# Changes to a minibinder against a Paeniglutamicibacter cupin

The target was a cupin domain-containing protein from Paeniglutamicibacter.

Target sequence: MSAKEFPQLLGGQALRVNRVPLNPEPVSTEHVSGEPATTATVPLGTLAGTEFGIWEMGVGSVYDVEAEEIFVVTAGHGTVVIEPFDGHPARTADLVPGTVMRLSAGMKTTWTVTEPLRKIYFTVADEPRGSE

Starting binder sequence: MSDRQRAIRALREQVRQLRREGKLTDEQARRGLRTLDDYEESGAGFQAINIFKAFLALYSDEEYRREYRKLFQ

Predicted complex (target, then binder):
Amino acid sequence: MSAKEFPQLLGGQALRVNRVPLNPEPVSTEHVSGEPATTATVPLGTLAGTEFGIWEMGVGSVYDVEAEEIFVVTAGHGTVVIEPFDGHPARTADLVPGTVMRLSAGMKTTWTVTEPLRKIYFTVADEPRGSE
Amino acid sequence: MSDRQRAIRALREQVRQLRREGKLTDEQARRGLRTLDDYEESGAGFQAINIFKAFLALYSDEEYRREYRKLFQ
């Protein structure tokens, strides 16, 4: 059986990020750091070795450990607290439409959302062997 | 073994099974397994794992893929 073609956002197509229906699911209790929350994810495709898509978090607070990522917030309101990492002190960032943020793999984060938050994420799933 | 480690192990097996079924190419499967190795090494948590799961569903679940295609009418 041949490999199936992966559907994705094609050249020339556009989506209204904030109008895409998602299927929120409860975050497991081990990641809840306060009020219970939901999240949802819809992948949109790949570009040059990155994967991108839409992520949503409902009102609440969760703890996570990050993969390598850049994101842009498109809707909602919240904050993210990053624990000290790689010699840098803890940081807090406001999450509002227009926020662009970079996360490094291994960062420990607490997300607190007060209005359902959406972001476009770009993540690097696997890098080529590093240049030496 | 933690719930995270169990989830990653289950995803590795799912990638291997999808490759055996011809739903992933050898290259896609190798990249997927490397991503899961990177997740395990870095400690990546539930968001990364859920992104990976959603991505695999496009290859494994015909109904999910049909619903997904409606996003791009």

All structures, and the direction of every shift in binding, came from computation and were not checked by experiment.

1. The first variant combined T35D, A44Y and L71F. Binder T35 in helix 2 had grazed target D126, loop residue A44 had skimmed target V65, E66 and A67, and L71 in helix 4 had rested on target V20. The predicted effect was negative, so the starting design remained the parent sequence. No reliable binding geometry emerged, leaving the cause unresolved.

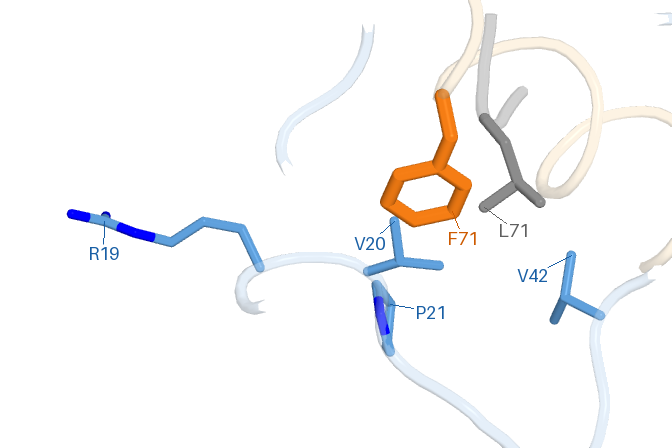
L71F near target R19, V20, P21 and V42, with the old side chain gray, the new one orange and target residues blue. Here and below, any dashes link polar atoms that lie close in one sampled model; a bond that most other predictions lack is treated as absent in the text.

2. D3V replaced a helix 1 aspartate near the similarly charged target E30, and I51K replaced a helix 3 isoleucine lying against target Y121. The pair was computed to be favorable and became the parent sequence. K51 lay along target T41, W55 and Y121 and formed a salt bridge with target E69, despite target K119 nearby. Lysine plausibly suited this site because its hydrocarbon stem can cover aromatic rings while its tip reaches a carboxylate, though removing the repulsion at position 3 might also have helped.

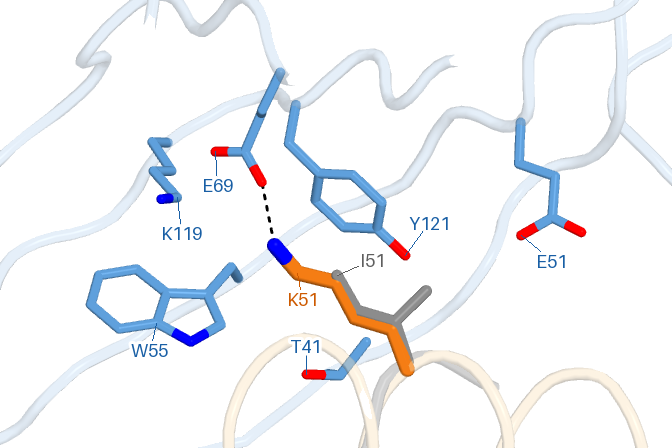
I51K among target T41, W55, E69, K119 and Y121.

3. A44I enlarged the loop alanine beside target A67, while Q47E altered a helix 3 glutamine hydrogen-bonded to target W55 and D64. The predicted effect was negative. I44 leaned on target A67, and E47 kept the bond to W55 but bonded to D64 only through its backbone. Placing one carboxylate beside another was the likely cost, although the changes were not separated.

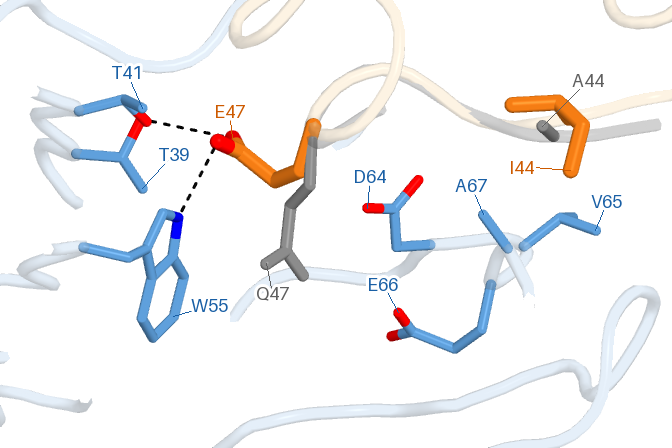
Q47E and A44I with target W55, D64, V65, E66 and A67.

4. V3D, R31K and G32A came together. V3 had brushed target E30; in helix 2, R31 had contacted target E127 and G32 had no lasting partner. The computed effect was neutral, and the parent sequence stayed. D3 again sat near target E30, K31 grazed target A125, and A32 made no steady contact. Tolerance of the restored aspartate pointed to K51 as the source of the earlier gain.

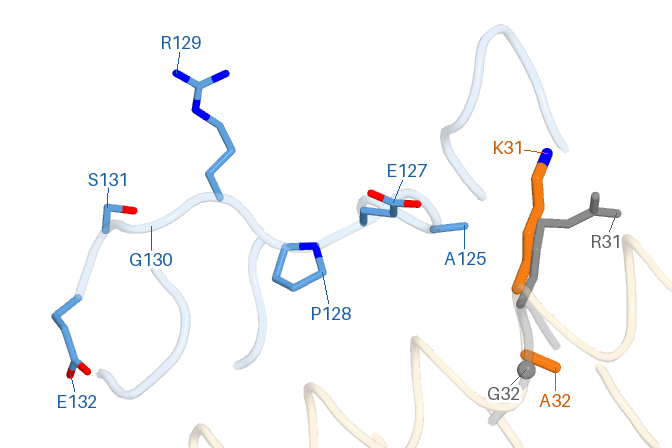
R31K and G32A near target A125 and E127 through E132.

5. F46S and Q47R changed neighbors in helix 3. F46 had nestled among target V27, H31, V62 and D64, and Q47 had bonded to target W55 and D64. The pair was computed to be strongly unfavorable, and the binder could not be placed with confidence. Serine may have left a largely nonpolar patch uncovered, or arginine may have been too long for its site.

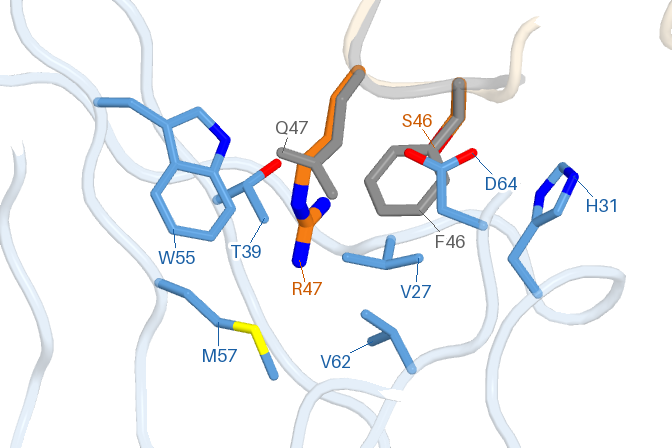
F46S and Q47R overlaid on the parent's pose, with target V27, H31, W55, V62 and D64.

6. S2T, R31K and K51I changed a serine without steady contacts, the arginine on target E127, and the lysine bridging to target E69. The predicted effect was negative. I51 retained only target Y121, and new salt bridges from binder K31 to target D126 and binder D38 to target R129 did not compensate. Since T2 had no partner and R31K had been tolerated in variant 4, losing K51 was the likeliest cause.

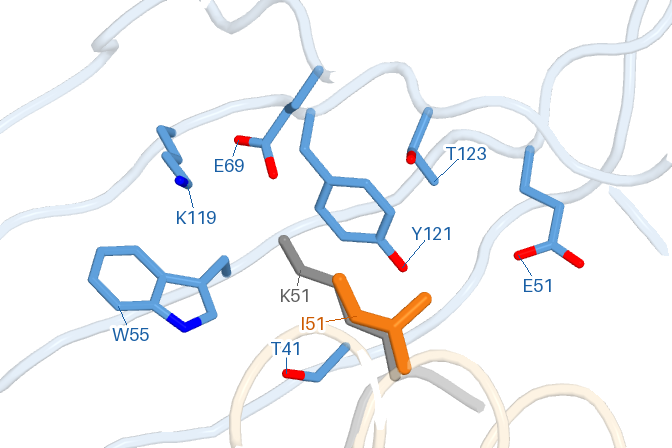
K51I among target T41, W55, E69, K119 and Y121.

7. D38R changed a helix 2 residue with no steady partner, alongside Y68H and F72L in helix 4. Y68 had covered target P7, V42 and P43, and F72 had lain against target P7, Q8, L9 and L44. The combination was computed to be favorable and became the parent sequence. H68 kept a hydrogen bond to the target P43 backbone, L72 kept its backbone bond to target Q13, and binder L71 gained target V42. R38 only grazed target D126, but a positive charge may have suited that acidic stretch. The contacts did not single out one change.

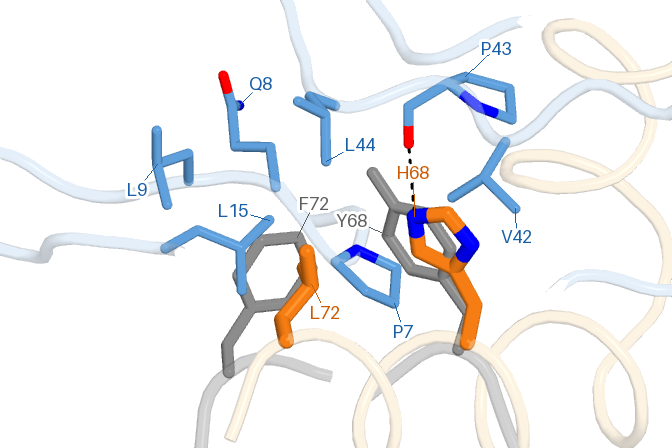
Y68H and F72L with target P7, Q8, L9, V42, P43 and L44.

8. N50G and F55M both fell in helix 3, where N50 had no steady contact and F55 spanned target F6, P43, G45, T46 and E51. Predicted binding was essentially unchanged, and neither change was kept. M55 still reached target F6, P43 and E51, suggesting that a long, flexible hydrophobic side chain could stand in for the ring.

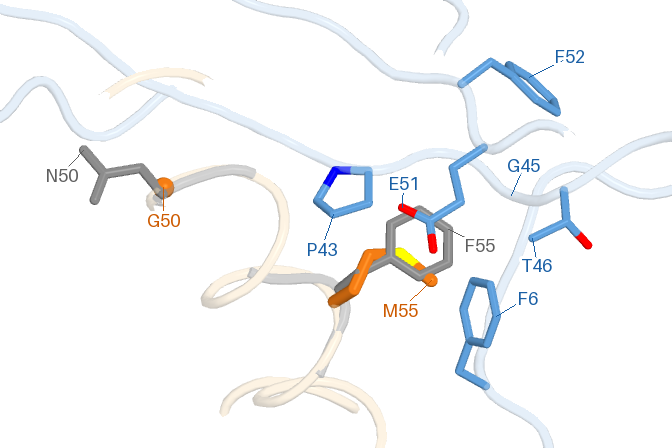
F55M and N50G with target F6, P43, G45, T46 and E51.

9. F46I was combined with Y64A and R69E in helix 4. F46 had contacted target V27, H31, V62 and D64, Y64 had skimmed target T41 and P43, and R69 had rested on target P7. The set was computed to be unfavorable. I46 kept its backbone bond but no longer packed against target V62 or D64, binder A64 had no partner, and binder E69 still met P7. Poorer filling by the branched isoleucine was a plausible cause, though not an isolated one.

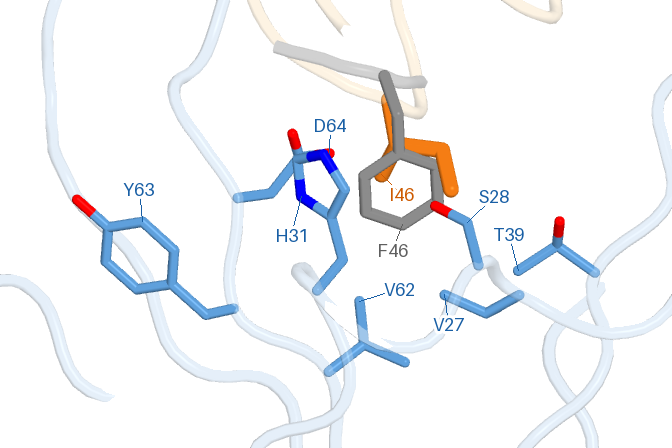
F46I among target V27, H31, T39, V62 and D64.

10. A54L, F55S and L58V altered the face of helix 3 over target P43, where F55 and L58 also met target F6. The predicted effect was negative. S55 made only glancing contacts, V58 traded target P43 for P7, and L54 reached target T41 as binder K51 lost it. The small, polar serine probably gave up too much hydrophobic packing, and crowding by L54 may have contributed.

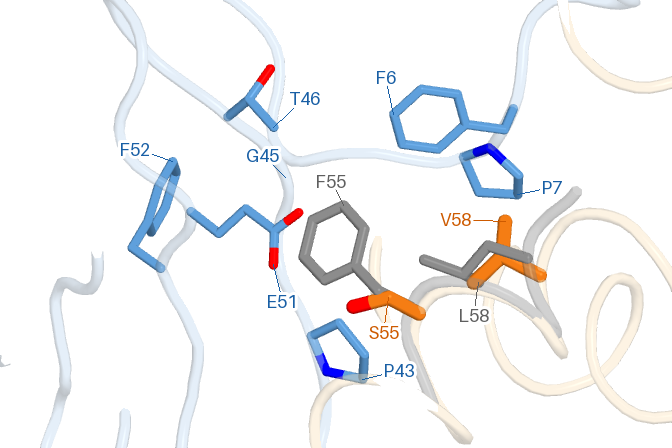
F55S and L58V with target F6, P7, P43, T46 and E51.

11. K23R and L24P changed loop residues that brushed target A3, and L58Y replaced the leucine on target F6 and P43. Here the predicted effect was strongly negative. The binder shifted, with Y58 meeting target Q8 and P43 and both loop residues losing contact. Binder Y59 left target F6, R65 left target P7, and H68 lost its bond to target P43. Either tyrosine's bulk or proline's backbone constraint could have driven the movement.

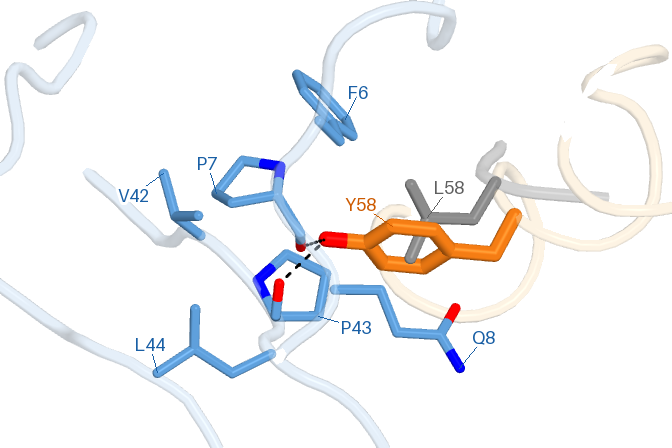
L58Y near target F6, P7, Q8 and P43.

12. F55M and R69A replaced the ring over target F6 and P43 and the arginine on target P7. The computed effect was neutral, leaving the parent sequence in place. M55 packed as in variant 8 and A69 still reached P7, although binder K51 slipped off target W55. The P7 contact apparently needed little of the arginine's length.

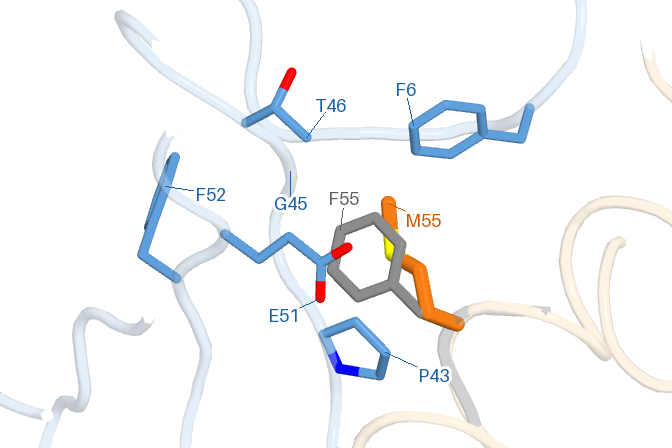
F55M with target F6, P43, G45, T46 and E51.

13. R34Y, R38K and Y39N lay in helix 2, where both arginines had grazed target D126 and Y39 had covered target A67. The variant was computed to be unfavorable. Y34 lay against target D126 and E127, K38 had no steady partner, and N39 hardly reached A67, which binder A44 now contacted. Less positive charge near the acidic stretch, or loss of the Y39 ring, could explain the result.

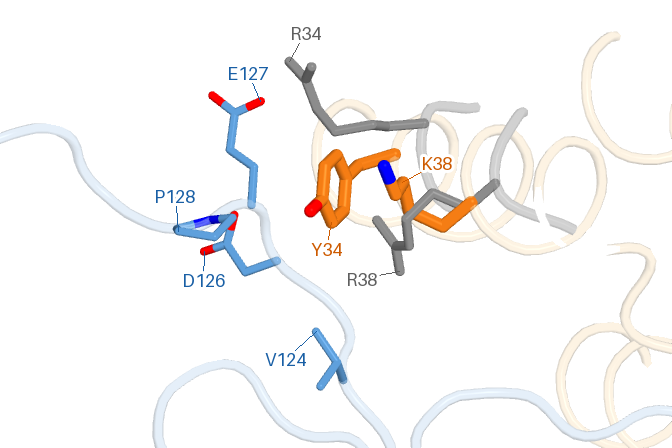
R34Y and R38K near target V124, D126, E127 and P128.

14. R4S in helix 1 and G32A in helix 2 changed residues without lasting target contacts. Predicted binding stayed about level, and neither was carried forward. The new side chains also found no partners, consistent with positions outside the interface.

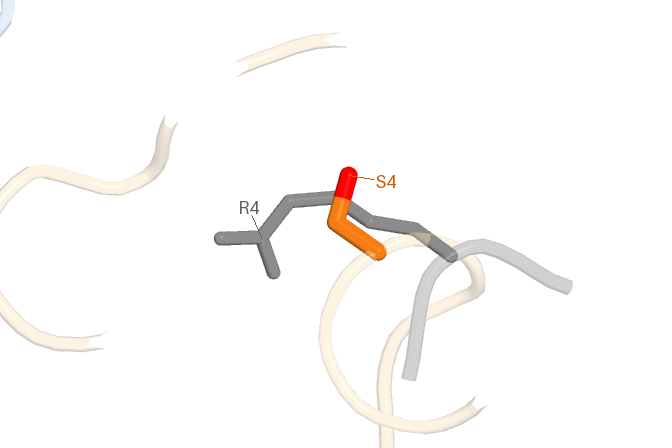
R4S, with no target residue close enough to draw.

15. R4S was next paired with R69A; of the two arginines, only R69 had touched the target, at P7. The predicted effect was neutral, and the parent sequence was retained. A69 preserved that contact, while binder K51 lost target T41. Neither arginine's charge appeared necessary.

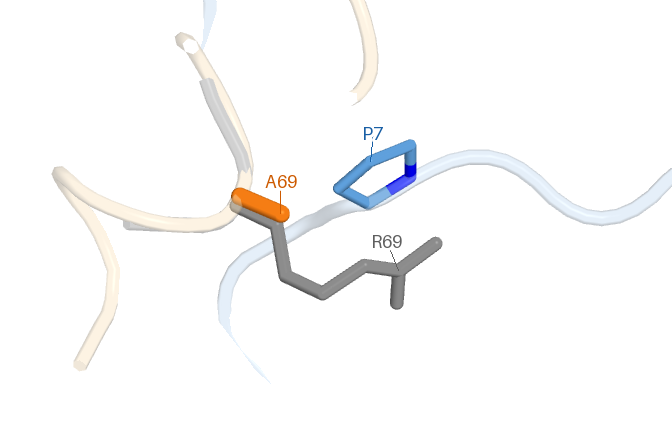
R69A beside target P7.

16. G45D, Q47L and F55Y changed a loop glycine bonded backbone to backbone with target V65, the glutamine against target W55 and D64, and the phenylalanine over target F6 and P43. Together they were computed to be strongly unfavorable, with no dependable model of the complex. Aspartate might have strained the loop or repelled nearby target acids, leucine offered no polar group, and tyrosine added a hydroxyl to accommodate. Any of these could have been responsible.

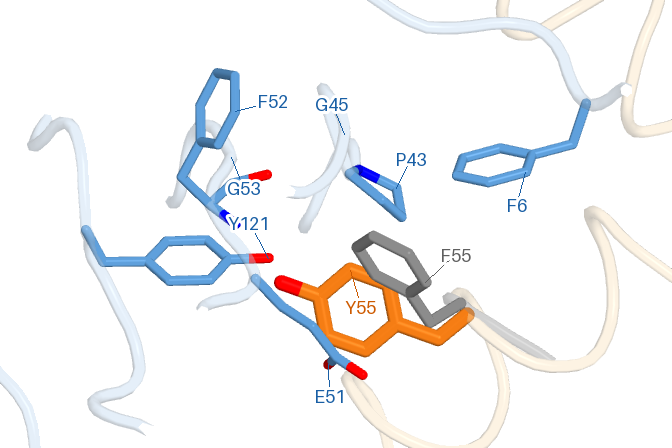
F55Y overlaid on the parent's pose, with target F6, P43, E51 and Y121.

17. G22Y, Q47N and Y64D altered a loop glycine grazing target A3, the glutamine on target W55 and D64, and the tyrosine skimming target T41 and P43. The computed effect was neutral, and the changes were not adopted. N47 hydrogen-bonded to both W55 and D64 of the target, suggesting that a shorter neutral amide sufficed. Y22 brushed target K4, binder D64 had no steady partner, and binder R38 gained a salt bridge to target E127.

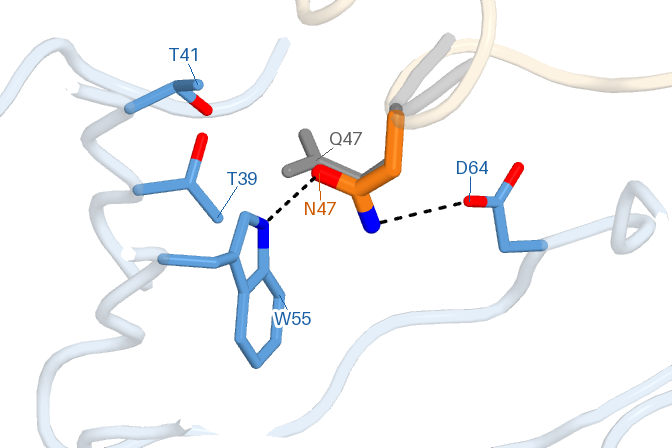
Q47N with target T39, T41, W55 and D64.

The best design overall was variant 7, carrying D3V, D38R, I51K, Y68H and F72L. Relative to the start, its predicted effect on binding was strongly positive, and its interface was modelled with confidence.

Final binder sequence: MSVRQRAIRALREQVRQLRREGKLTDEQARRGLRTLDRYEESGAGFQAINKFKAFLALYSDEEYRREHRKLLQ

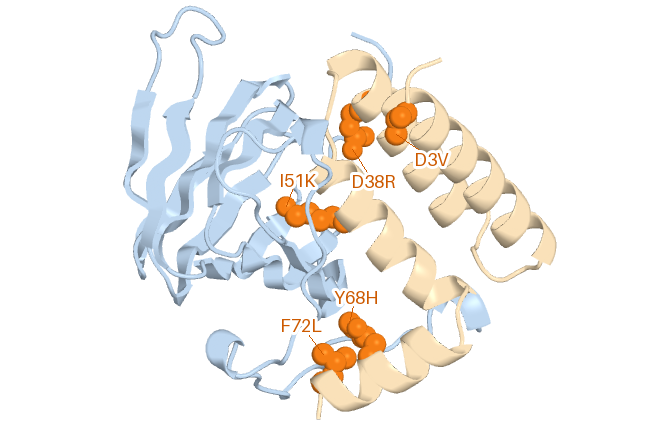
The whole final complex, with the target pale blue, the binder pale orange and side chains that differ from the start as orange spheres.

The predictions favored an interface centered on binder helix 3. The clearest preference was for lysine at position 51, lying across target W55 and Y121 and pairing with target E69. Evidence from combined changes also favored phenylalanine at 46 against target V27, H31 and V62, a neutral amide at 47 beside target W55 and D64, and phenylalanine or methionine at 55 with leucine at 58 over target F6 and P43. Around this core, the best design kept G45 bonded to the target V65 backbone, Y39 on target A67, H68 and L72 along target P7, and helix 2 arginines near target D126.

Binder positions 3, 4, 32 and 50 tolerated the substitutions tried, as did 69 for alanine. The predictions argued against smaller side chains at 46, charged or purely hydrophobic ones at 47, isoleucine at 51 and serine at 55. Proline at 24, aspartate at 45 and tyrosine at 55 or 58 also warranted caution, although each appeared only alongside other changes.